The target is the ribonuclease P protein component.

Target sequence: MFELPRRRMLKRRNDFQRVYRKGRSLANRYFVLYVFESEELAGRVGFAAGKKLGCAVKRNRVKRLLRESYRLHQQELRPGVALLLVGRQAMLDVKCPVVEKAFISLGRKAGIFKKD

Starting nanobody, numbered sequentially along the chain: QVQLVESGGGMVQPGGSLRLSCAASGFTVKNANLHWVRRAPGKGPEWVSTIEFDTDLEYYADSVKGRFTISRDNAKNTLYLQMNSLKPEDTALYYCAKNPNQDSYGPTGIAYWGQGTQVTVSS

Co-folded model of the target and the binder:
Amino acid sequence: MFELPRRRMLKRRNDFQRVYRKGRSLANRYFVLYVFESEELAGRVGFAAGKKLGCAVKRNRVKRLLRESYRLHQQELRPGVALLLVGRQAMLDVKCPVVEKAFISLGRKAGIFKKD
Amino acid sequence: QVQLVESGGGMVQPGGSLRLSCAASGFTVKNANLHWVRRAPGKGPEWVSTIEFDTDLEYYADSVKGRFTISRDNAKNTLYLQMNSLKPEDTALYYCAKNPNQDSYGPTGIAYWGQGTQVTVSS
Repeated sequence: MFELPRRRMLKRRNDFQRVYRKGRSLANRYFVLYVFESEELAGRVGFAAGKKLGCAVKRNRVKRLLRESYRLHQQELRPGVALLLVGRQAMLDVKCPVVEKAFISLGRKAGIFKKD
Repeated sequence: QVQLVESGGGMVQPGGSLRLSCAASGFTVKNANLHWVRRAPGKGPEWVSTIEFDTDLEYYADSVKGRFTISRDNAKNTLYLQMNSLKPEDTALYYCAKNPNQDSYGPTGIAYWGQGTQVTVSS
């Protein structure tokens, strides 16, 4: 259950902007997490990396690290939320295990995981 | 003492342009998440645009995308909003706004507001 199909993405720019505009945010050193409570967009996720992170290769690596962390834990997410993850500069110098741990920690603080 | 002072508003005909400025003091714009928010007559606040300090991403409301550009000049400690192709529905009091710290992002976390500058678009 680790597939992340394209239909799960925030495909429309309007949907991406809705999560950003109306969602609440939390941040750690590595990325910003936006959380939007929405049945319409539930289960959707977006990944972004700004131009000042560097060239396309670096930005794509940042997005891939965030996507992988999300993909591995997506079944643990509670229903009714849409997420946007935006990479920060510290992402350039870290590997997947660091990002994954940071995702779990920030997600727990944000209340995005299912209750036991 | 965080202070935000907007200027550059005025009257303009539809299709015209204005550039709003927000002079900041008590913090460095380079290190802050900053926003433009507007309030049309009889309406609540409407988020317009954001520039993030560390990701350098710029966000725009759908109603202004392609027409408005947010920017900053770190040397002048000033935030800008370039408004092109103005429409009557852009008539509003425009506020510069700031999140409280570097861990707060997005318009839902705004803590500091300026006094606003009036933009009126009419023929």

All structures and binding effects here are computational predictions, not experimental measurements.

What happens when E52F puts an aromatic ring in the binder's CDR2? The variant scores below the starting design, which remains the parent sequence. The binder's Glu52 makes a hydrogen bond to the target's Tyr34, something a phenylalanine side chain cannot do. Losing that polar partner may be the cost, but the variant cannot be placed reliably on the target, so its contacts are unknown.

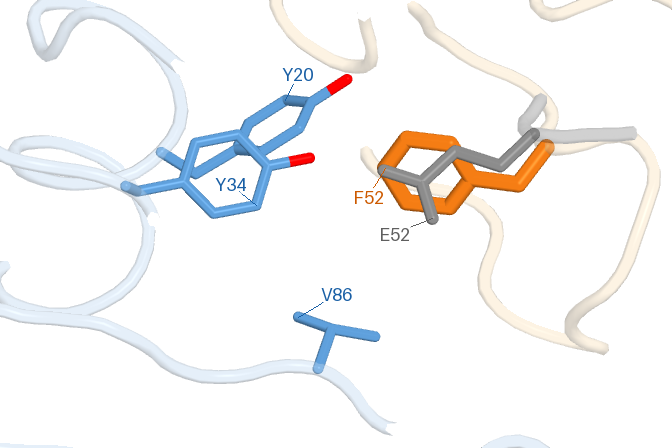
E52F is shown beside target Tyr20, Tyr34 and Val86, with the old side chain in gray, the new one in orange and target residues in blue. Each close-up shows one of several predicted models, with close polar atoms joined by dashes; the description keeps to bonds found in a majority of the models.

Does removing a hydroxyl from CDR3 with S104A make a difference? The substitution is predicted to be neutral and is not kept. Serine and alanine both only graze the target's Ser25, which suggests that the hydroxyl has little to do at this interface.

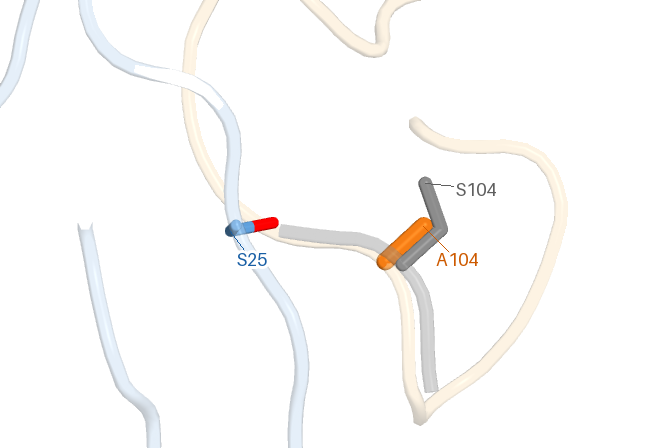
S104A is shown with target Ser25.

How does L57M, an exchange of hydrophobic residues in CDR2, fare? It is predicted to bind far better and becomes the parent sequence. The binder's Leu57 rests against target Gly50, while Met57 also reaches Ala48 and Val86 on the target's strands. Methionine is unbranched and flexible, which may let it settle onto a surface that leucine cannot cover.

Other contacts change with it. Binder Glu52 gains a hydrogen bond to target Tyr20, the backbones of binder Asp54 and target Gln89 form another, and binder Arg72 no longer sits near the like charge of target Lys52.

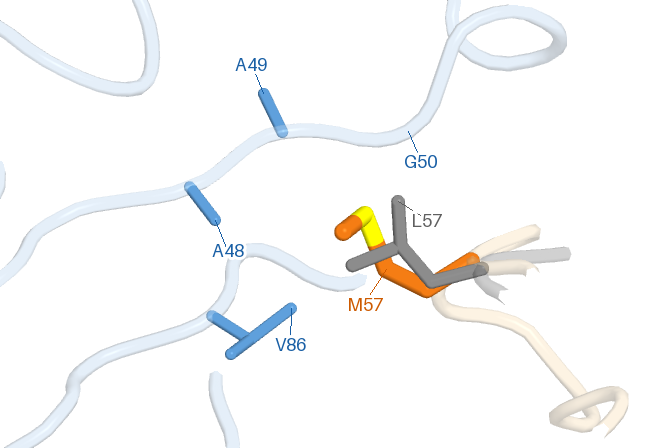
L57M is shown with target Ala48, Ala49, Gly50 and Val86.

What does Y59F do in CDR2? It scores level with the parent sequence, so tyrosine stays. Either ring lies against Phe16 and Tyr20 on a target helix, suggesting that the hydroxyl is dispensable. New contacts from binder Met57 to target Ala49 and from binder Asp62 to target Gln17 bring no clear benefit.

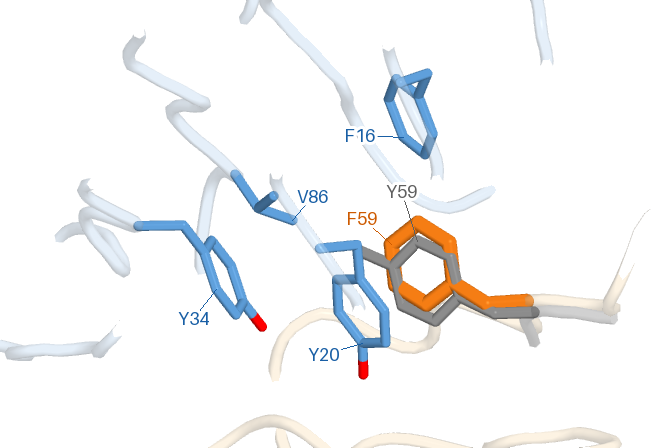
Y59F is shown with target Phe16, Tyr20, Tyr34 and Val86.

And if D56Y replaces an acidic CDR2 residue with an aromatic one? The predicted effect is positive, and D56Y joins L57M in the parent sequence. Before the change, binder Asp56 touches target Lys52, though without the salt bridge it had in the starting design. Tyr56 keeps that contact, extends to target Leu53 and hydrogen-bonds to target Gln89, while binder Thr55 comes against target Arg88. The gain could come from these additions, from removing an aspartate that is costly to shield from water, or from both.

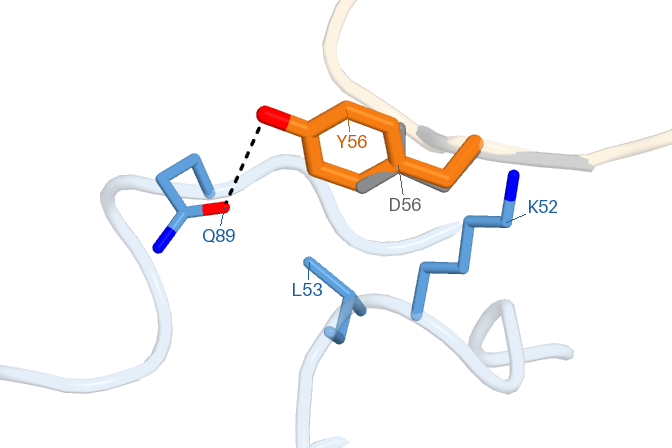
D56Y is shown with target Lys52, Leu53 and Gln89.

How does Y59F behave now that the binder carries Tyr56? It is again predicted to be neutral and is left out. Phenylalanine preserves the contacts with target Phe16 and Tyr20. A hydrogen bond from binder Thr50 to target Tyr20 disappears, at no evident cost.

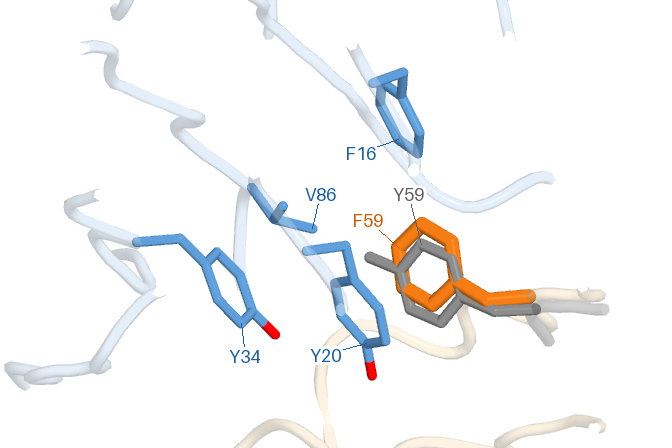
Y59F is shown in this trial with target Phe16, Tyr20, Tyr34 and Val86.

What is the effect of Y105H, a change of ring in CDR3? The variant underperforms in silico, and tyrosine is retained. Binder Tyr105 lies across Ala27, Val32 and Tyr34 on the target's strands, hydrogen-bonds to target Arg88 and has a backbone hydrogen bond with target Ser25. Histidine holds on to Ser25, Val32 and Tyr34 but loses Ala27 and Arg88. Its smaller ring probably cannot cover the hydrophobic patch and reach the arginine as well.

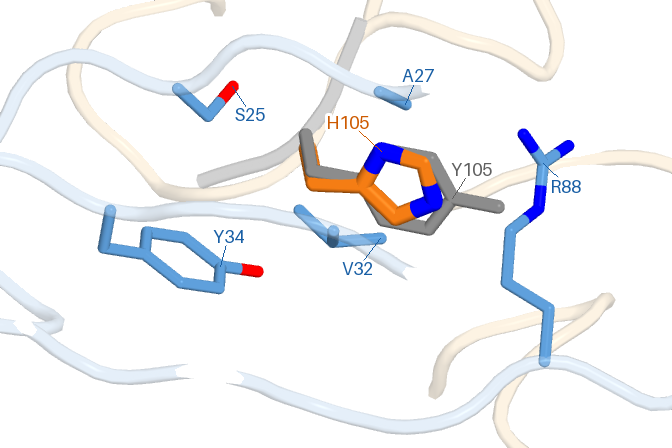
Y105H is shown with target Ser25, Ala27, Val32, Tyr34 and Arg88.

What if Y56G removes the recently added CDR2 side chain altogether? The variant scores about the same, and the parent sequence keeps Tyr56. The ring's contacts with target Lys52, Leu53 and Gln89 vanish, as does the one between binder Thr55 and target Arg88. In exchange, backbone hydrogen bonds join binder Gly56 to target Lys51 and binder Thr55 to target Gly50. Glycine's flexibility may give the loop another way to fit. The tie also suggests that part of the benefit of D56Y lies in losing the aspartate.

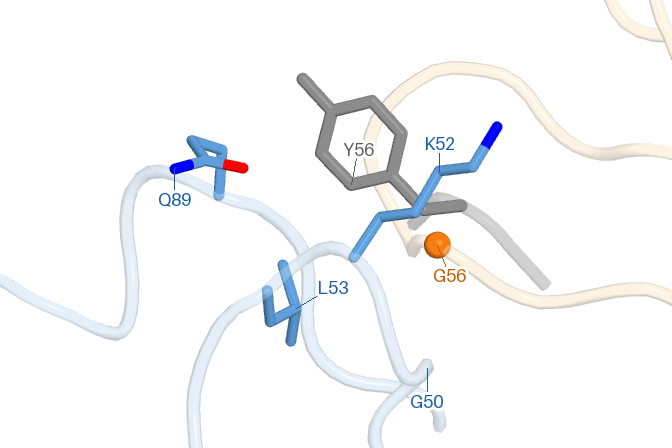
Y56G is shown with target Gly50, Lys52, Leu53 and Gln89.

How does CDR2 respond to the positive charge of Y59K? Predicted binding is essentially unchanged, and the substitution is not adopted. Lysine touches target Phe16 and Tyr20 as tyrosine does, presumably through the hydrocarbon stretch of its side chain. Meanwhile, target Tyr20 loses its hydrogen bond and packing with binder Thr50 but gains packing with binder Glu52. An aromatic ring seems optional at position 59.

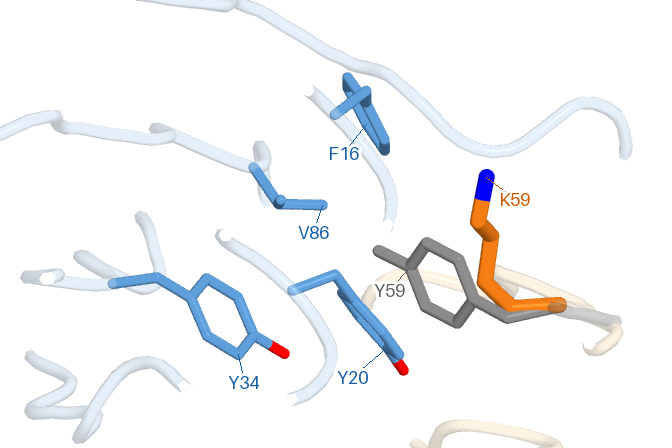
Y59K is shown with target Phe16, Tyr20, Tyr34 and Val86.

Does Q102Y in CDR3 change the picture? Its predicted effect is neutral, so glutamine remains. Both side chains make only glancing contact with target Arg88, which fits a position at the rim of the interface. Binder Tyr56 adds packing against target Gln89 and binder Asp62 hydrogen-bonds to target Gln17, but these extras do not lift the design.

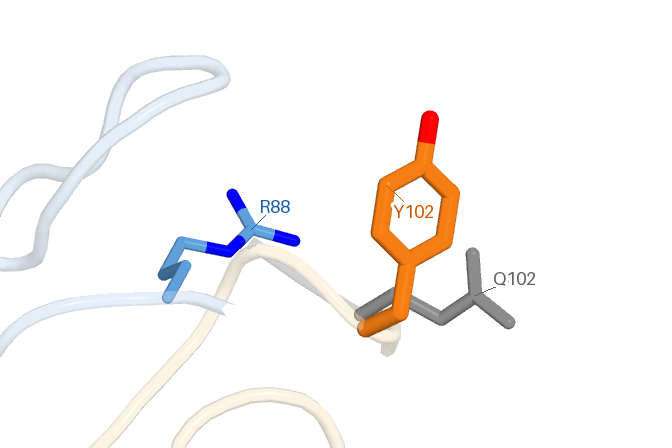
Q102Y is shown with target Arg88.

What comes of E52Y, which gives CDR2 a ring bearing a hydroxyl? It scores far below the parent sequence and is dropped. Binder Glu52 hydrogen-bonds to target Tyr20 and Tyr34 in the parent, whereas the variant has no dependable modelled arrangement on the target. Taken with E52F, this suggests that a bulky ring, with or without a hydroxyl, cannot stand in for a carboxylate that accepts hydrogen bonds from those tyrosines.

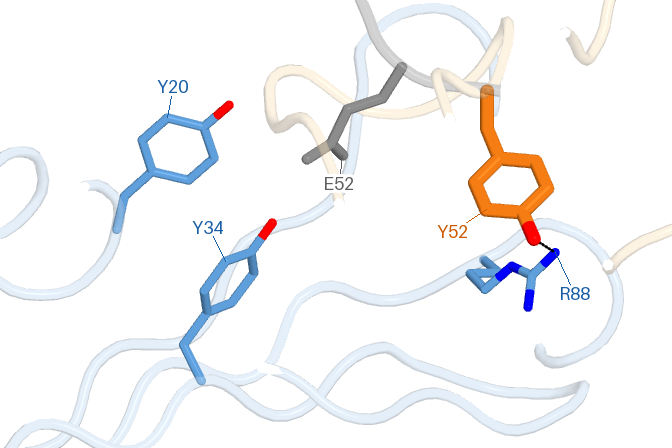
E52Y is shown with target Tyr20, Tyr34 and Arg88.

How does an aliphatic side chain do in CDR3, with Y105I? The substitution is predicted to be strongly deleterious, and Tyr105 stays. Isoleucine retains the backbone hydrogen bond with target Ser25 and the contact with Val32, but gives up Ala27, Tyr34 and Arg88. Binder Thr55 also parts from target Arg88, and binder Tyr59 from target Phe16. Hydrophobicity alone appears insufficient, and the milder loss with histidine points to the value of a flat ring.

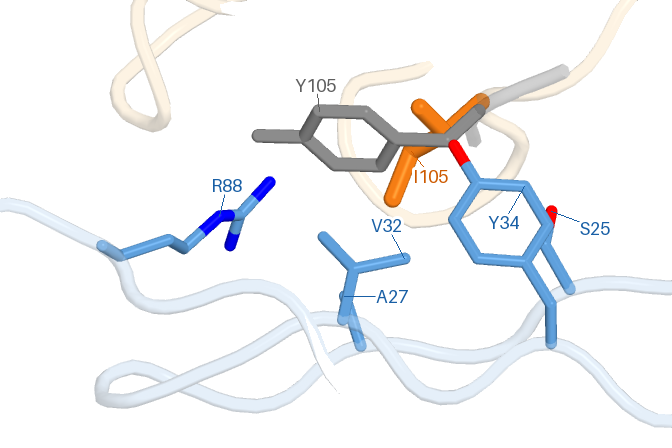
Y105I is shown with target Ser25, Ala27, Val32, Tyr34 and Arg88.

What about G106E, which adds an acidic side chain next door in CDR3? This variant is predicted to bind far worse and is set aside. Binder Gly106 only brushes target Tyr20 and Tyr34. Glutamate finds a hydrogen bond to target Ser25, but the binder shifts on the target. Its Tyr59 loses target Phe16, its Tyr60 loses a backbone hydrogen bond with target Gln17, and its Thr108 loses target Lys22. Glycine probably matters here because it takes up so little room, or because it permits a particular loop shape.

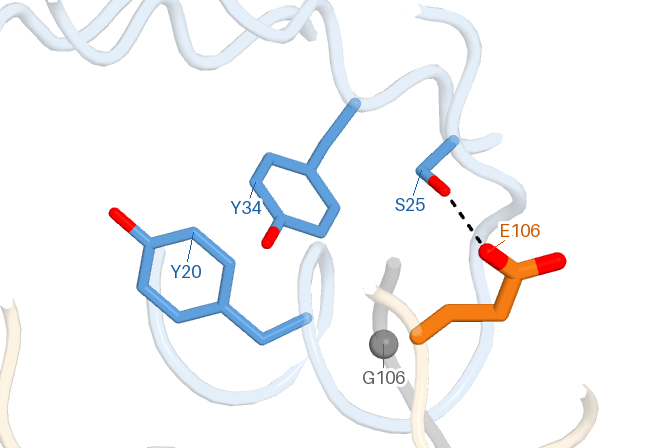
G106E is shown with target Tyr20, Ser25 and Tyr34.

What follows when E52K reverses a charge in CDR2? The predicted effect is strongly negative, leaving the parent sequence as it is. The variant's position on the target is too uncertain to show what replaces the hydrogen bonds from binder Glu52 to target Tyr20 and Tyr34. A charged lysine cannot accept such bonds, and it may also be unwelcome on a target so rich in arginine and lysine.

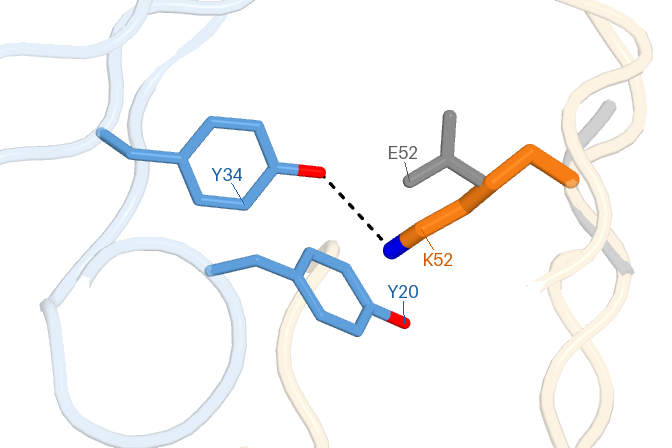
E52K is shown with target Tyr20 and Tyr34.

Where does T108N, a swap of polar residues in CDR3, land? It performs on a par with the parent sequence in silico and is not carried forward. Binder Thr108 leans on target Lys22 and hydrogen-bonds to the backbone of target Gly23, while asparagine merely skims the target from Arg21 to Arg24. The threonine's contacts therefore seem to contribute little.

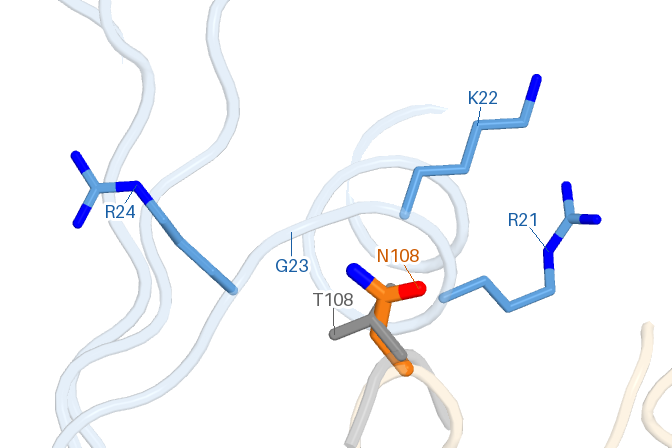
T108N is shown with target Arg21, Lys22, Gly23 and Arg24.

What happens when M57F trades a flexible CDR2 side chain for a ring? The design underperforms by a wide margin in silico, so Met57 is kept. Phenylalanine touches target Ala48, Gly50 and Val86, just as methionine does, and adds Ala49. Binder Tyr56 gains packing against target Gln89, and binder Thr50 loses its hydrogen bond to target Tyr20, a loss tolerated in earlier trials. These contacts do not explain the drop, though a rigid ring may fit the surface less comfortably.

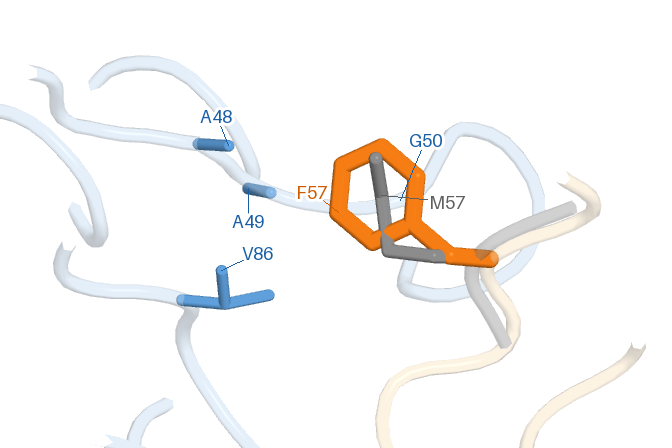
M57F is shown with target Ala48, Ala49, Gly50 and Val86.

Does trimming a methyl group from CDR3 with T108S matter? The substitution is predicted to be neutral, and threonine stays. Serine keeps the hydrogen bond to the backbone of target Gly23 but loses the contact with target Lys22, and the bond from binder Thr50 to target Tyr20 goes too. As with asparagine, position 108 looks tolerant of a small polar replacement.

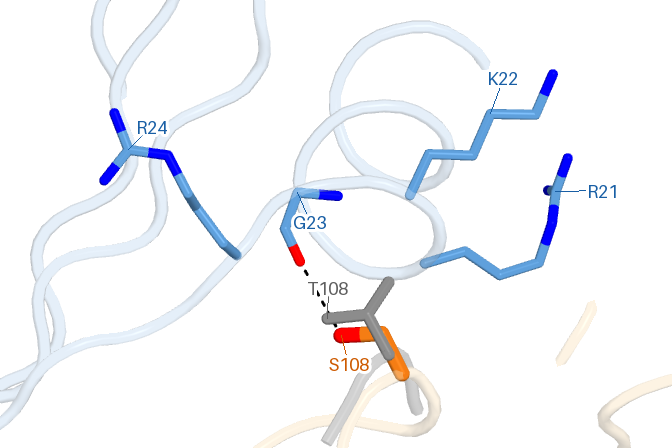
T108S is shown with target Arg21, Lys22, Gly23 and Arg24.

How does T50P, a proline at the start of CDR2, turn out? It scores above the parent sequence and takes its place. Binder Thr50 both touches and hydrogen-bonds to target Tyr20, which proline hardly reaches. New contacts link binder Met57 to target Phe16 and binder Tyr59 to target Gln17, and binder Gln102 gains a backbone hydrogen bond with target Arg88.

There are other losses too, as binder Trp47 leaves target Gln17, binder Met57 leaves target Gly50, and binder Glu52 gives up its hydrogen bond to target Tyr34. The contacts alone do not account for the gain. Proline may constrain the backbone in a way that seats neighbouring residues better.

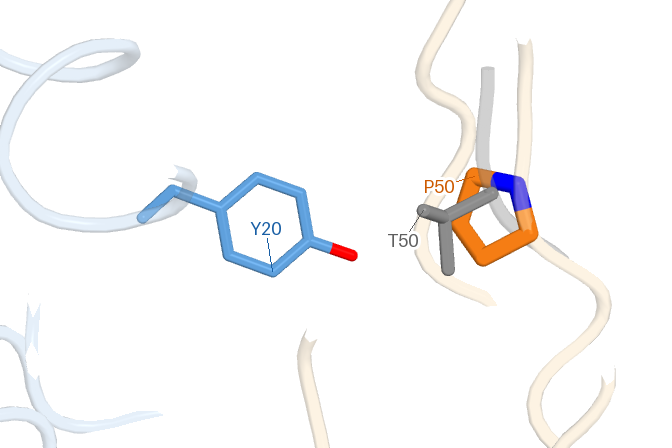
T50P is shown with target Tyr20.

The best design overall combines T50P, D56Y and L57M. It is predicted to bind far better than the starting design, and its interface is modelled with confidence.

Final sequence: QVQLVESGGGMVQPGGSLRLSCAASGFTVKNANLHWVRRAPGKGPEWVSPIEFDTYMEYYADSVKGRFTISRDNAKNTLYLQMNSLKPEDTALYYCAKNPNQDSYGPTGIAYWGQGTQVTVSS

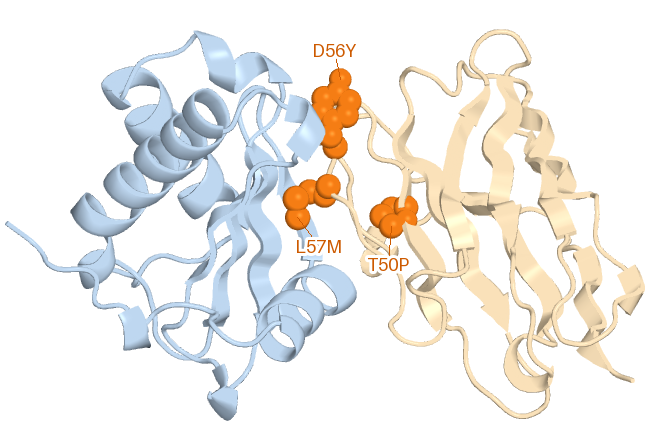
The final complex is shown with the target in pale blue, the binder in pale orange and the side chains that differ from the start as orange spheres.

So what does this target want from a binder? In CDR2, the predictions favor glutamate at position 52 to hydrogen-bond with target Tyr20, and a flexible hydrophobic methionine at 57 to lie against target Phe16, Ala48 and Val86. They prefer proline to threonine at 50 and tyrosine to aspartate at 56, where glycine does about as well as tyrosine. In CDR3, they favor tyrosine at 105, spanning target Ala27, Val32 and Tyr34 and bonding to Arg88, followed by glycine at 106.

The final model also has salt bridges from binder Asp54 and Asp103 to target Arg88 and from binder Asp62 to target Arg13, with the binder's framework Trp47 against target Tyr20 and Arg21. No trial tests how much these contribute. Binder positions 59, 102, 104 and 108 tolerate the replacements tried, without gaining from them.

The predictions argue against an aromatic ring or a positive charge at binder position 52, phenylalanine at 57, histidine or isoleucine at 105, and glutamate at 106. On this surface, they appear to reward a side chain's fit more than the addition of contacts.